# Shaping a nanobody against a DUF1540 protein

The target is a DUF1540 domain-containing protein from Clostridia. The site our nanobody addresses is mostly loops, with a short helical stretch, and mixes aromatic, polar and charged side chains.

Target sequence: MGSNLHCSATNCAFNQTGGCYASQIKVEGFDAVITPETYCDTFKDKDNFNMTNYHGDTSLTSTQNISCSANKCTYNSYGACNASHVDINFENSSCETFVAR

Starting nanobody: QVQLVESGGALVQPGGSLRLSCAASGRISKILNVRWYRQAPGKEREWVAYINYYNGETLYEDSVKGRFTISRDDARNTVYLQMNSLKPEDTAVYYCAALLLLGDTRKLYWGQGTQVTVSS

Modelled complex:
Amino acid sequence: MGSNLHCSATNCAFNQTGGCYASQIKVEGFDAVITPETYCDTFKDKDNFNMTNYHGDTSLTSTQNISCSANKCTYNSYGACNASHVDINFENSSCETFVAR
Amino acid sequence: QVQLVESGGALVQPGGSLRLSCAASGRISKILNVRWYRQAPGKEREWVAYINYYNGETLYEDSVKGRFTISRDDARNTVYLQMNSLKPEDTAVYYCAALLLLGDTRKLYWGQGTQVTVSS
């Protein structure tokens, strides 16, 4: 079974067919009230990042591996994400699952 | 080093207009989006307007829709906030923030703010 984290940012070096292989991601969005104010801070532009020289962990990322600063999101639990599914969009890698509380 | 500098804040009468500028300088690969925020004394900073550089879409906070317009000048790496029909409730320090691509990573940068005062 695949991850419950799906990422449409195909320009990210960690993206493989919608799965994220960064192992852990940080979503930024302190005081965000709309999705476009959030973004994946772990993003690496594949055109400027050489994966063949990368020696970090590259395992599949799930929602349990999200740390999130979006303190106004209803799914944020002390910086972790408790959503059952997370979608990260192509535009600026923003969290489409974000819901302001 | 990347810098955002706001300008254009002033004292105006209710019903007046101002145009704020947010000029970006330094080594920037791409501007991804720009946001305007405002913070009145004793209140939380609040989001006001947003522009997406990929598709040009704009979003506005409900209280400014129809009165404020965000726009861009790519030749000058500058974003504007045109503010019409200003109200005393619009009094605040206005900040721009830009999500920038720097090499292979993204980083959110903030300006220092420009004061807008609307007084009767």

The structures and outcomes below are all predictions from a structural model, and none has been measured. Numbering runs sequentially along each chain, without an antibody scheme. Each step makes a change to the best design so far, the incumbent, which is replaced only when a variant outperforms it.

## 1. Tyrosine 50 to serine

The binder's Tyr50, in CDR2, rests against the target's Pro36. Changing it to serine is predicted to impair binding severely. The model finds no convincing placement for the variant, perhaps because serine is too small to replace the ring's contact with proline.

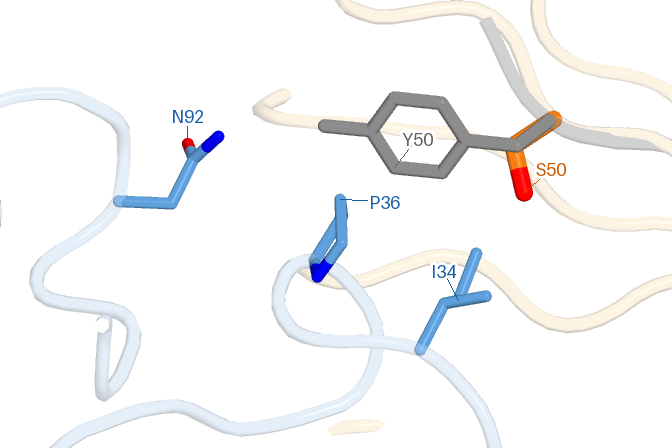
Tyrosine 50 (gray) to serine (orange), overlaid on the incumbent's pose, with target Ile34, Pro36 and Asn92 in blue. These views use one predicted model apiece and draw its polar contacts as dashes; the text counts only contacts that most of the models share.

## 2. Leucine 108 to aspartate

In CDR3, the binder's Leu108 lies against the target's Tyr39. Carrying aspartate here, the modelled complex appears far less stable than the incumbent's. No reliable arrangement emerges; a plausible cause is the cost of pulling a charged group out of water to sit beside an aromatic ring.

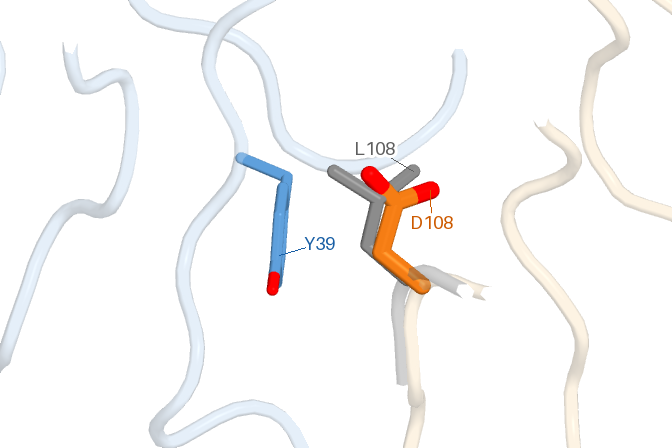
Leucine 108 to aspartate, beside target Tyr39.

## 3. Leucine 99 to isoleucine

Leu99, also in CDR3, meets the same target Tyr39. By the model's reckoning, the isoleucine variant is a much weaker binder than the incumbent. Its position on the target becomes uncertain. Isoleucine is just as greasy but branches nearer the backbone, which suggests that exact shape matters here.

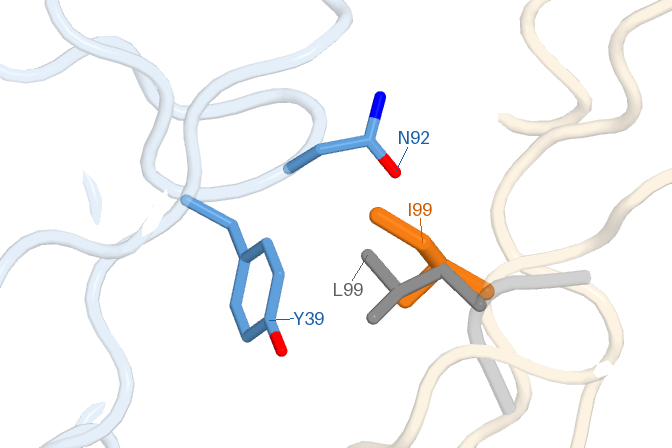
Leucine 99 to isoleucine, with target Tyr39 and Asn92.

## 4. Glycine 103 to leucine

The backbone of Gly103, in CDR3, hydrogen-bonds to the target's Asn48. I'd call leucine here neutral for predicted binding, so glycine stays. Leu103 only grazes target Asp45 and Asn48, the hydrogen bond disappears, and the binder's Leu101 loses its contact with Asp45. These contacts don't explain why the outcome holds level.

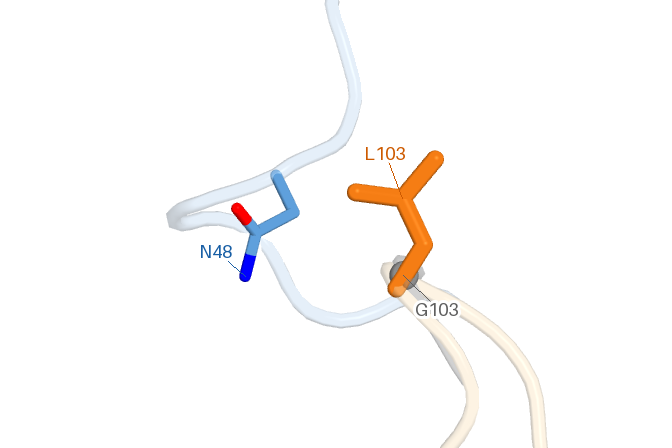
Glycine 103 to leucine, near target Asn48.

## 5. Aspartate 104 to asparagine

Asp104, in CDR3, shares a backbone-to-backbone hydrogen bond with the target's Asp45 and leans on its Asn48 and Phe49. Asparagine is expected to make no real difference to binding, and is not adopted. It keeps those contacts, adding packing against Asp45 and a hydrogen bond to Asn48's backbone. The negative charge seems dispensable.

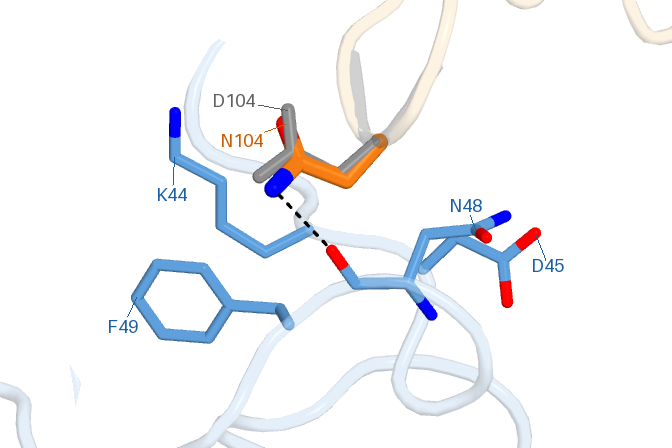
Aspartate 104 to asparagine, among target Lys44, Asp45, Asn48 and Phe49.

## 6. Asparagine 52 to aspartate

In CDR2, Asn52 only brushes the target's Glu91 and Asn92. With aspartate in its place, the computed complex appears more stable, and this variant becomes the incumbent. Asp52 forms a hydrogen bond to target Asn92, likely because a carboxylate is a stronger acceptor than an amide of the same size.

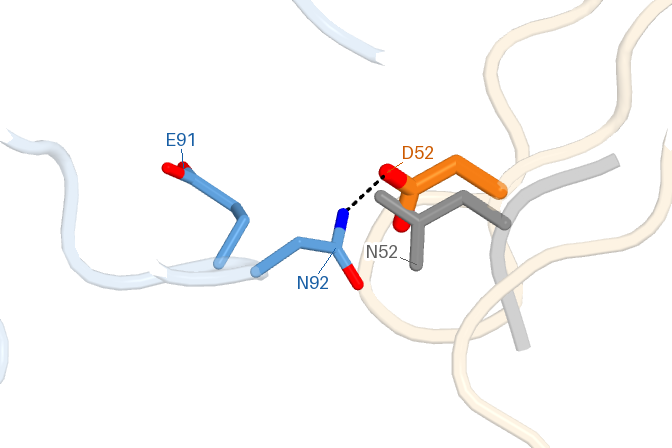
Asparagine 52 to aspartate, with target Glu91 and Asn92.

## 7. Tyrosine 54 to arginine

The binder's Tyr54, in CDR2, lies against target Phe90 and Glu91. The model rates the arginine variant a weaker binder than the incumbent. Arg54 hydrogen-bonds to both residues' backbones and still presses on Glu91, but no longer packs against Phe90. The new bonds apparently cannot repay the lost aromatic contact.

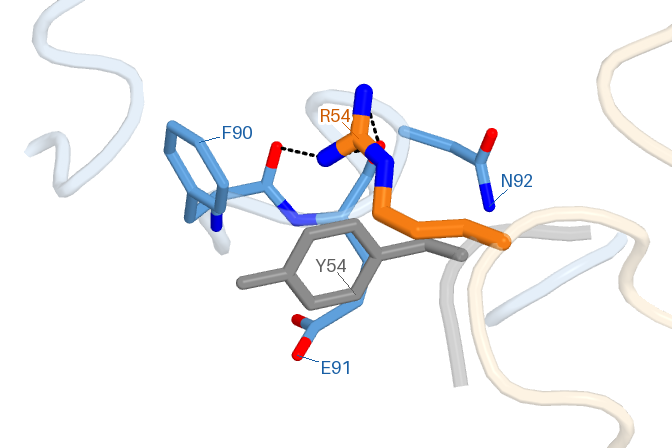
Tyrosine 54 to arginine, with target Phe90, Glu91 and Asn92.

## 8. Arginine 35 to tyrosine

Arg35, in CDR1, hydrogen-bonds to the backbone of target Pro36 and rests against Glu37. I'd call tyrosine here a heavy loser for predicted binding. Tyr35 keeps both contacts and adds packing on Pro36, but the binder's Asp52 loses its bond to target Asn92, and its Tyr54 loses contact with target Glu91. The ring may displace CDR2, and losing a positive charge near Glu37 may also hurt.

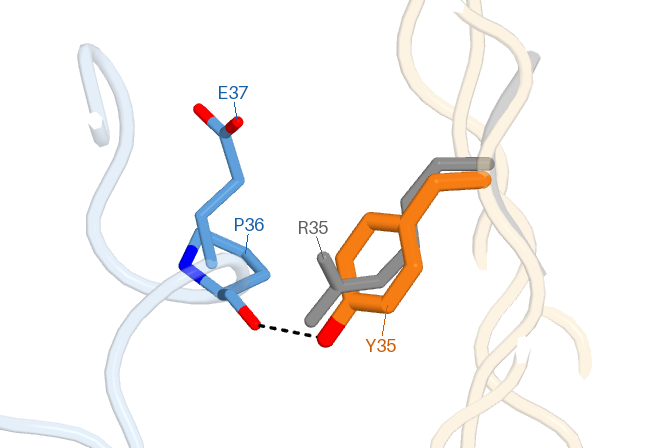
Arginine 35 to tyrosine, beside target Pro36 and Glu37.

## 9. Tyrosine 54 to lysine

Lysine now replaces the CDR2 ring that covers target Phe90 and Glu91. In the model, this probably impairs binding. Lys54 touches Glu91 and bonds to its backbone but leaves Phe90, while the binder's Arg35 loses its bond to target Pro36. As with arginine, a flexible positive side chain seems a poor substitute for the ring.

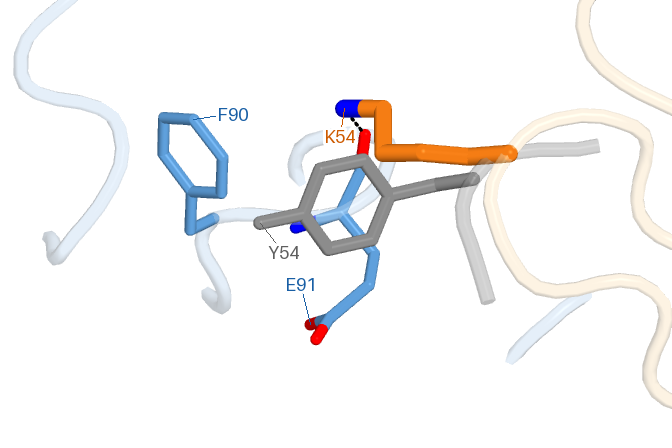
Tyrosine 54 to lysine, with target Phe90 and Glu91.

## 10. Aspartate 104 to glutamine

Back in CDR3, Asp104 pairs its backbone with target Asp45 and touches Asn48 and Phe49. Carrying glutamine, the predicted complex appears less stable than the incumbent's. Gln104 retains the packing and still bonds to Asp45's backbone, but the backbone-to-backbone pairing is gone. Asparagine preserved that pairing, which may explain why the two amides fare differently.

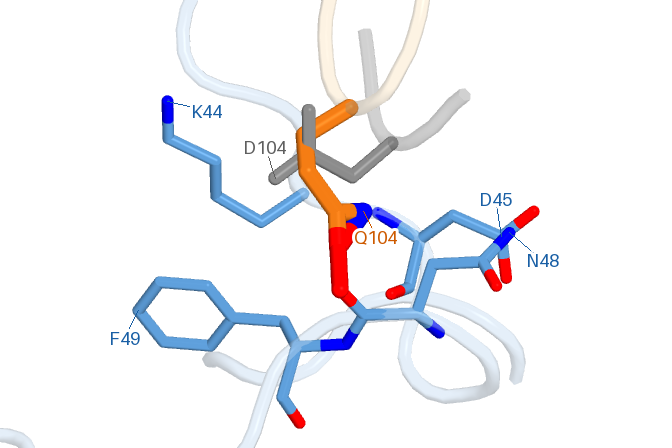
Aspartate 104 to glutamine, among target Lys44, Asp45, Asn48 and Phe49.

## 11. Leucine 99 to lysine

Lysine takes the place of Leu99, which sits against target Tyr39 from CDR3. By the model's reckoning, this variant is a far weaker binder than the incumbent. Lys99 still touches Tyr39, so the contacts alone don't explain the drop. Partly burying a charge may be costly, and lysine, like isoleucine, lacks leucine's shape.

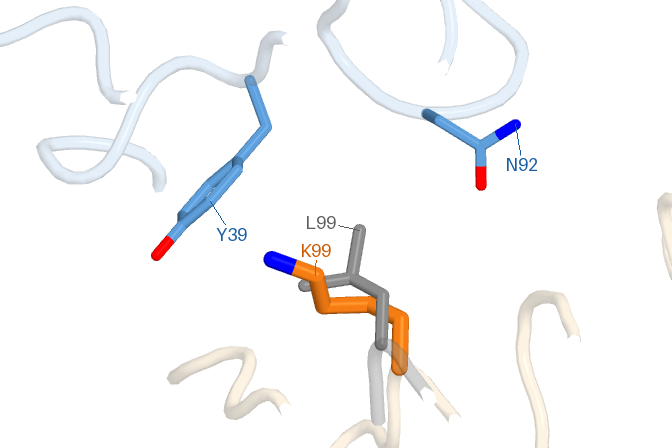
Leucine 99 to lysine, with target Tyr39 and Asn92.

## 12. Asparagine 55 to aspartate

Asn55, in CDR2, makes only glancing contact with target Glu91. I'd call aspartate here neutral for predicted binding, and the incumbent stays. Asp55 has no consistent contact with the target, but there was probably little to lose.

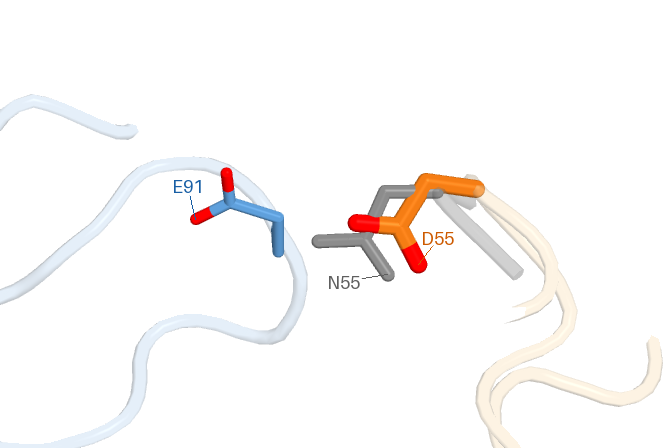
Asparagine 55 to aspartate, near target Glu91.

## 13. Aspartate 104 to tyrosine

Tyrosine now replaces Asp104, the CDR3 residue that meets target Asp45, Asn48 and Phe49. The change is predicted to improve binding, and joins Asp52 in the incumbent. Tyr104 keeps the backbone pairing with Asp45 and lies across target Lys44, Asp45, Asn48 and Phe49. That broader coverage likely outweighs the contact with Lys44 that the binder's Thr105 gives up.

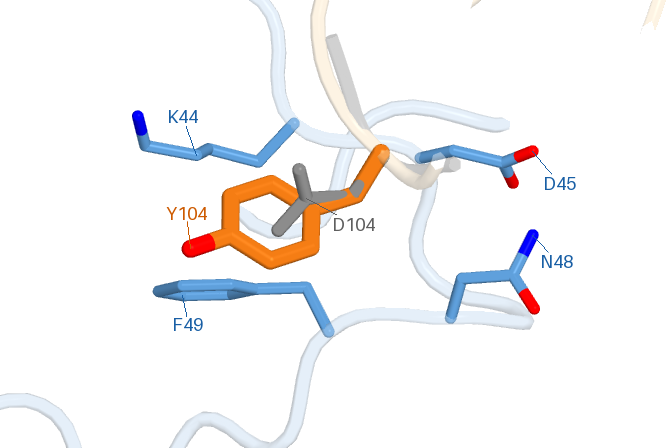
Aspartate 104 to tyrosine, among target Lys44, Asp45, Asn48 and Phe49.

## 14. Tyrosine 104 to arginine

The binder's new Tyr104 covers target Lys44, Asp45, Asn48 and Phe49. Carrying arginine instead, the modelled complex appears far less stable than the incumbent's. Arg104 keeps the backbone pairing and adds another bond to Asp45's backbone, but loses the packing against all four residues. Hydrogen bonds alone seem insufficient here.

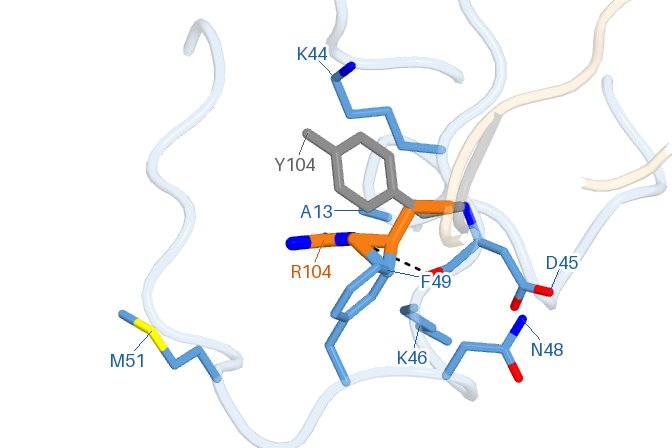
Tyrosine 104 to arginine, with target residues including Lys44, Asp45, Asn48 and Phe49.

## 15. Arginine 106 to lysine

Arg106, in CDR3, leans on target Phe43 and Asn92, and hydrogen-bonds to Ser93 and to Asn92's backbone. The model rates the lysine variant a stronger binder, making it the incumbent. Lys106 keeps both bonds and the Phe43 contact, trading packing against Asn92 for target Tyr39, while the binder's Leu101 regains contact with target Asp45. The slimmer tip may fit better beside the two rings while keeping the charge.

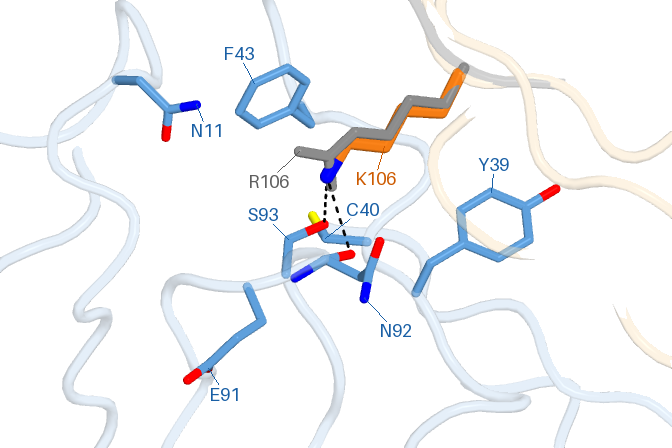
Arginine 106 to lysine, with target residues including Tyr39, Phe43, Asn92 and Ser93.

## 16. Arginine 35 to aspartate

In CDR1, Arg35 bonds to target Pro36's backbone and touches Glu37. I'd call aspartate here a big loser for predicted binding. The model cannot place this variant with any certainty. Aspartate is probably too short to make the bond and may repel Glu37; like tyrosine, it removes the positive charge.

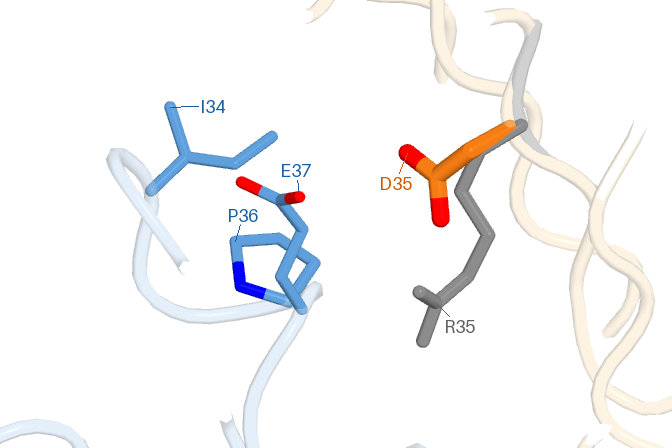
Arginine 35 to aspartate, overlaid on the incumbent's pose, with target Ile34, Pro36 and Glu37.

## 17. Tyrosine 104 to histidine

Histidine offers a different ring where the binder's Tyr104 spans target Lys44, Asp45, Asn48 and Phe49. The change is expected to impair binding. His104 touches the same residues and keeps the backbone pairing, so no lost contact accounts for this. Its smaller, more polar ring may cover the patch less well.

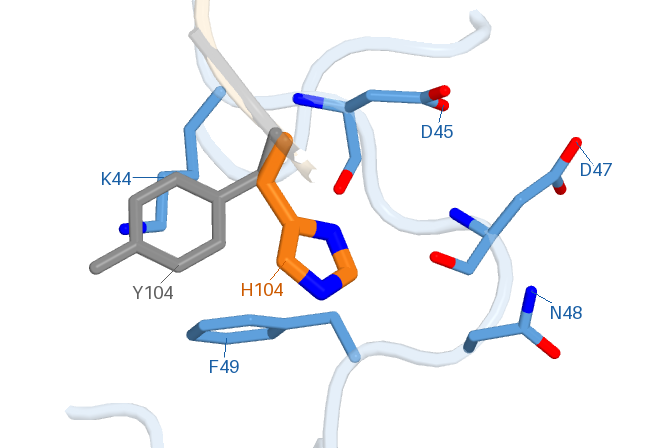
Tyrosine 104 to histidine, among target Lys44, Asp45, Asp47, Asn48 and Phe49.

## 18. Asparagine 33 to valine

Asn33, in CDR1, hydrogen-bonds to target Asn92. With valine there, the computed complex appears far less stable than the incumbent's. No trustworthy binding geometry is found, plausibly because valine's nonpolar side chain cannot supply that bond.

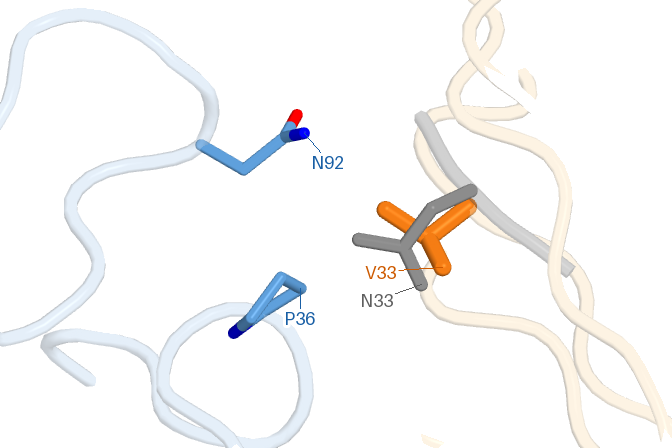
Asparagine 33 to valine, near target Pro36 and Asn92.

## The final design

The best design carries three changes: asparagine 52 to aspartate, aspartate 104 to tyrosine and arginine 106 to lysine. It is predicted to bind far better than the starting nanobody, with a confidently modelled interface.

Final nanobody: QVQLVESGGALVQPGGSLRLSCAASGRISKILNVRWYRQAPGKEREWVAYIDYYNGETLYEDSVKGRFTISRDDARNTVYLQMNSLKPEDTAVYYCAALLLLGYTKKLYWGQGTQVTVSS

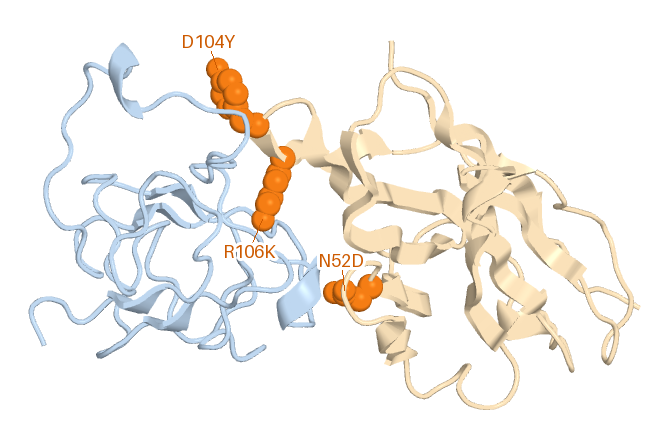
The whole final complex, with the target pale blue, the binder pale orange and the changed side chains as orange spheres.

## What this target wants

The predictions favor polar partners around the target's Asn92. The binder's Asn33, Tyr50 and Asp52 all hydrogen-bond to it, while Lys106 reaches its backbone and neighboring Ser93. They also favor keeping the binder's long, positive Arg35 beside target Pro36 and Glu37.

Elsewhere, they favor broad rings: binder Tyr50 on target Pro36, Tyr54 on Phe90, and Tyr104 across the loop from Lys44 to Phe49, with its backbone paired to Asp45. Beside target Tyr39, leucine is preferred at binder position 99. The framework contributes too, though no step tests it: binder Tyr37 bonds to target Glu37, Trp47 covers Val33 and Ile34, and Glu44 forms a salt bridge with Lys72.

The model argues against lysine or isoleucine at binder position 99, aspartate at 108, valine at 33, shrinking the tyrosines, or trading their packing for extra hydrogen bonds. Binder positions 55 and 103 look more forgiving, each tolerating the one change tried there.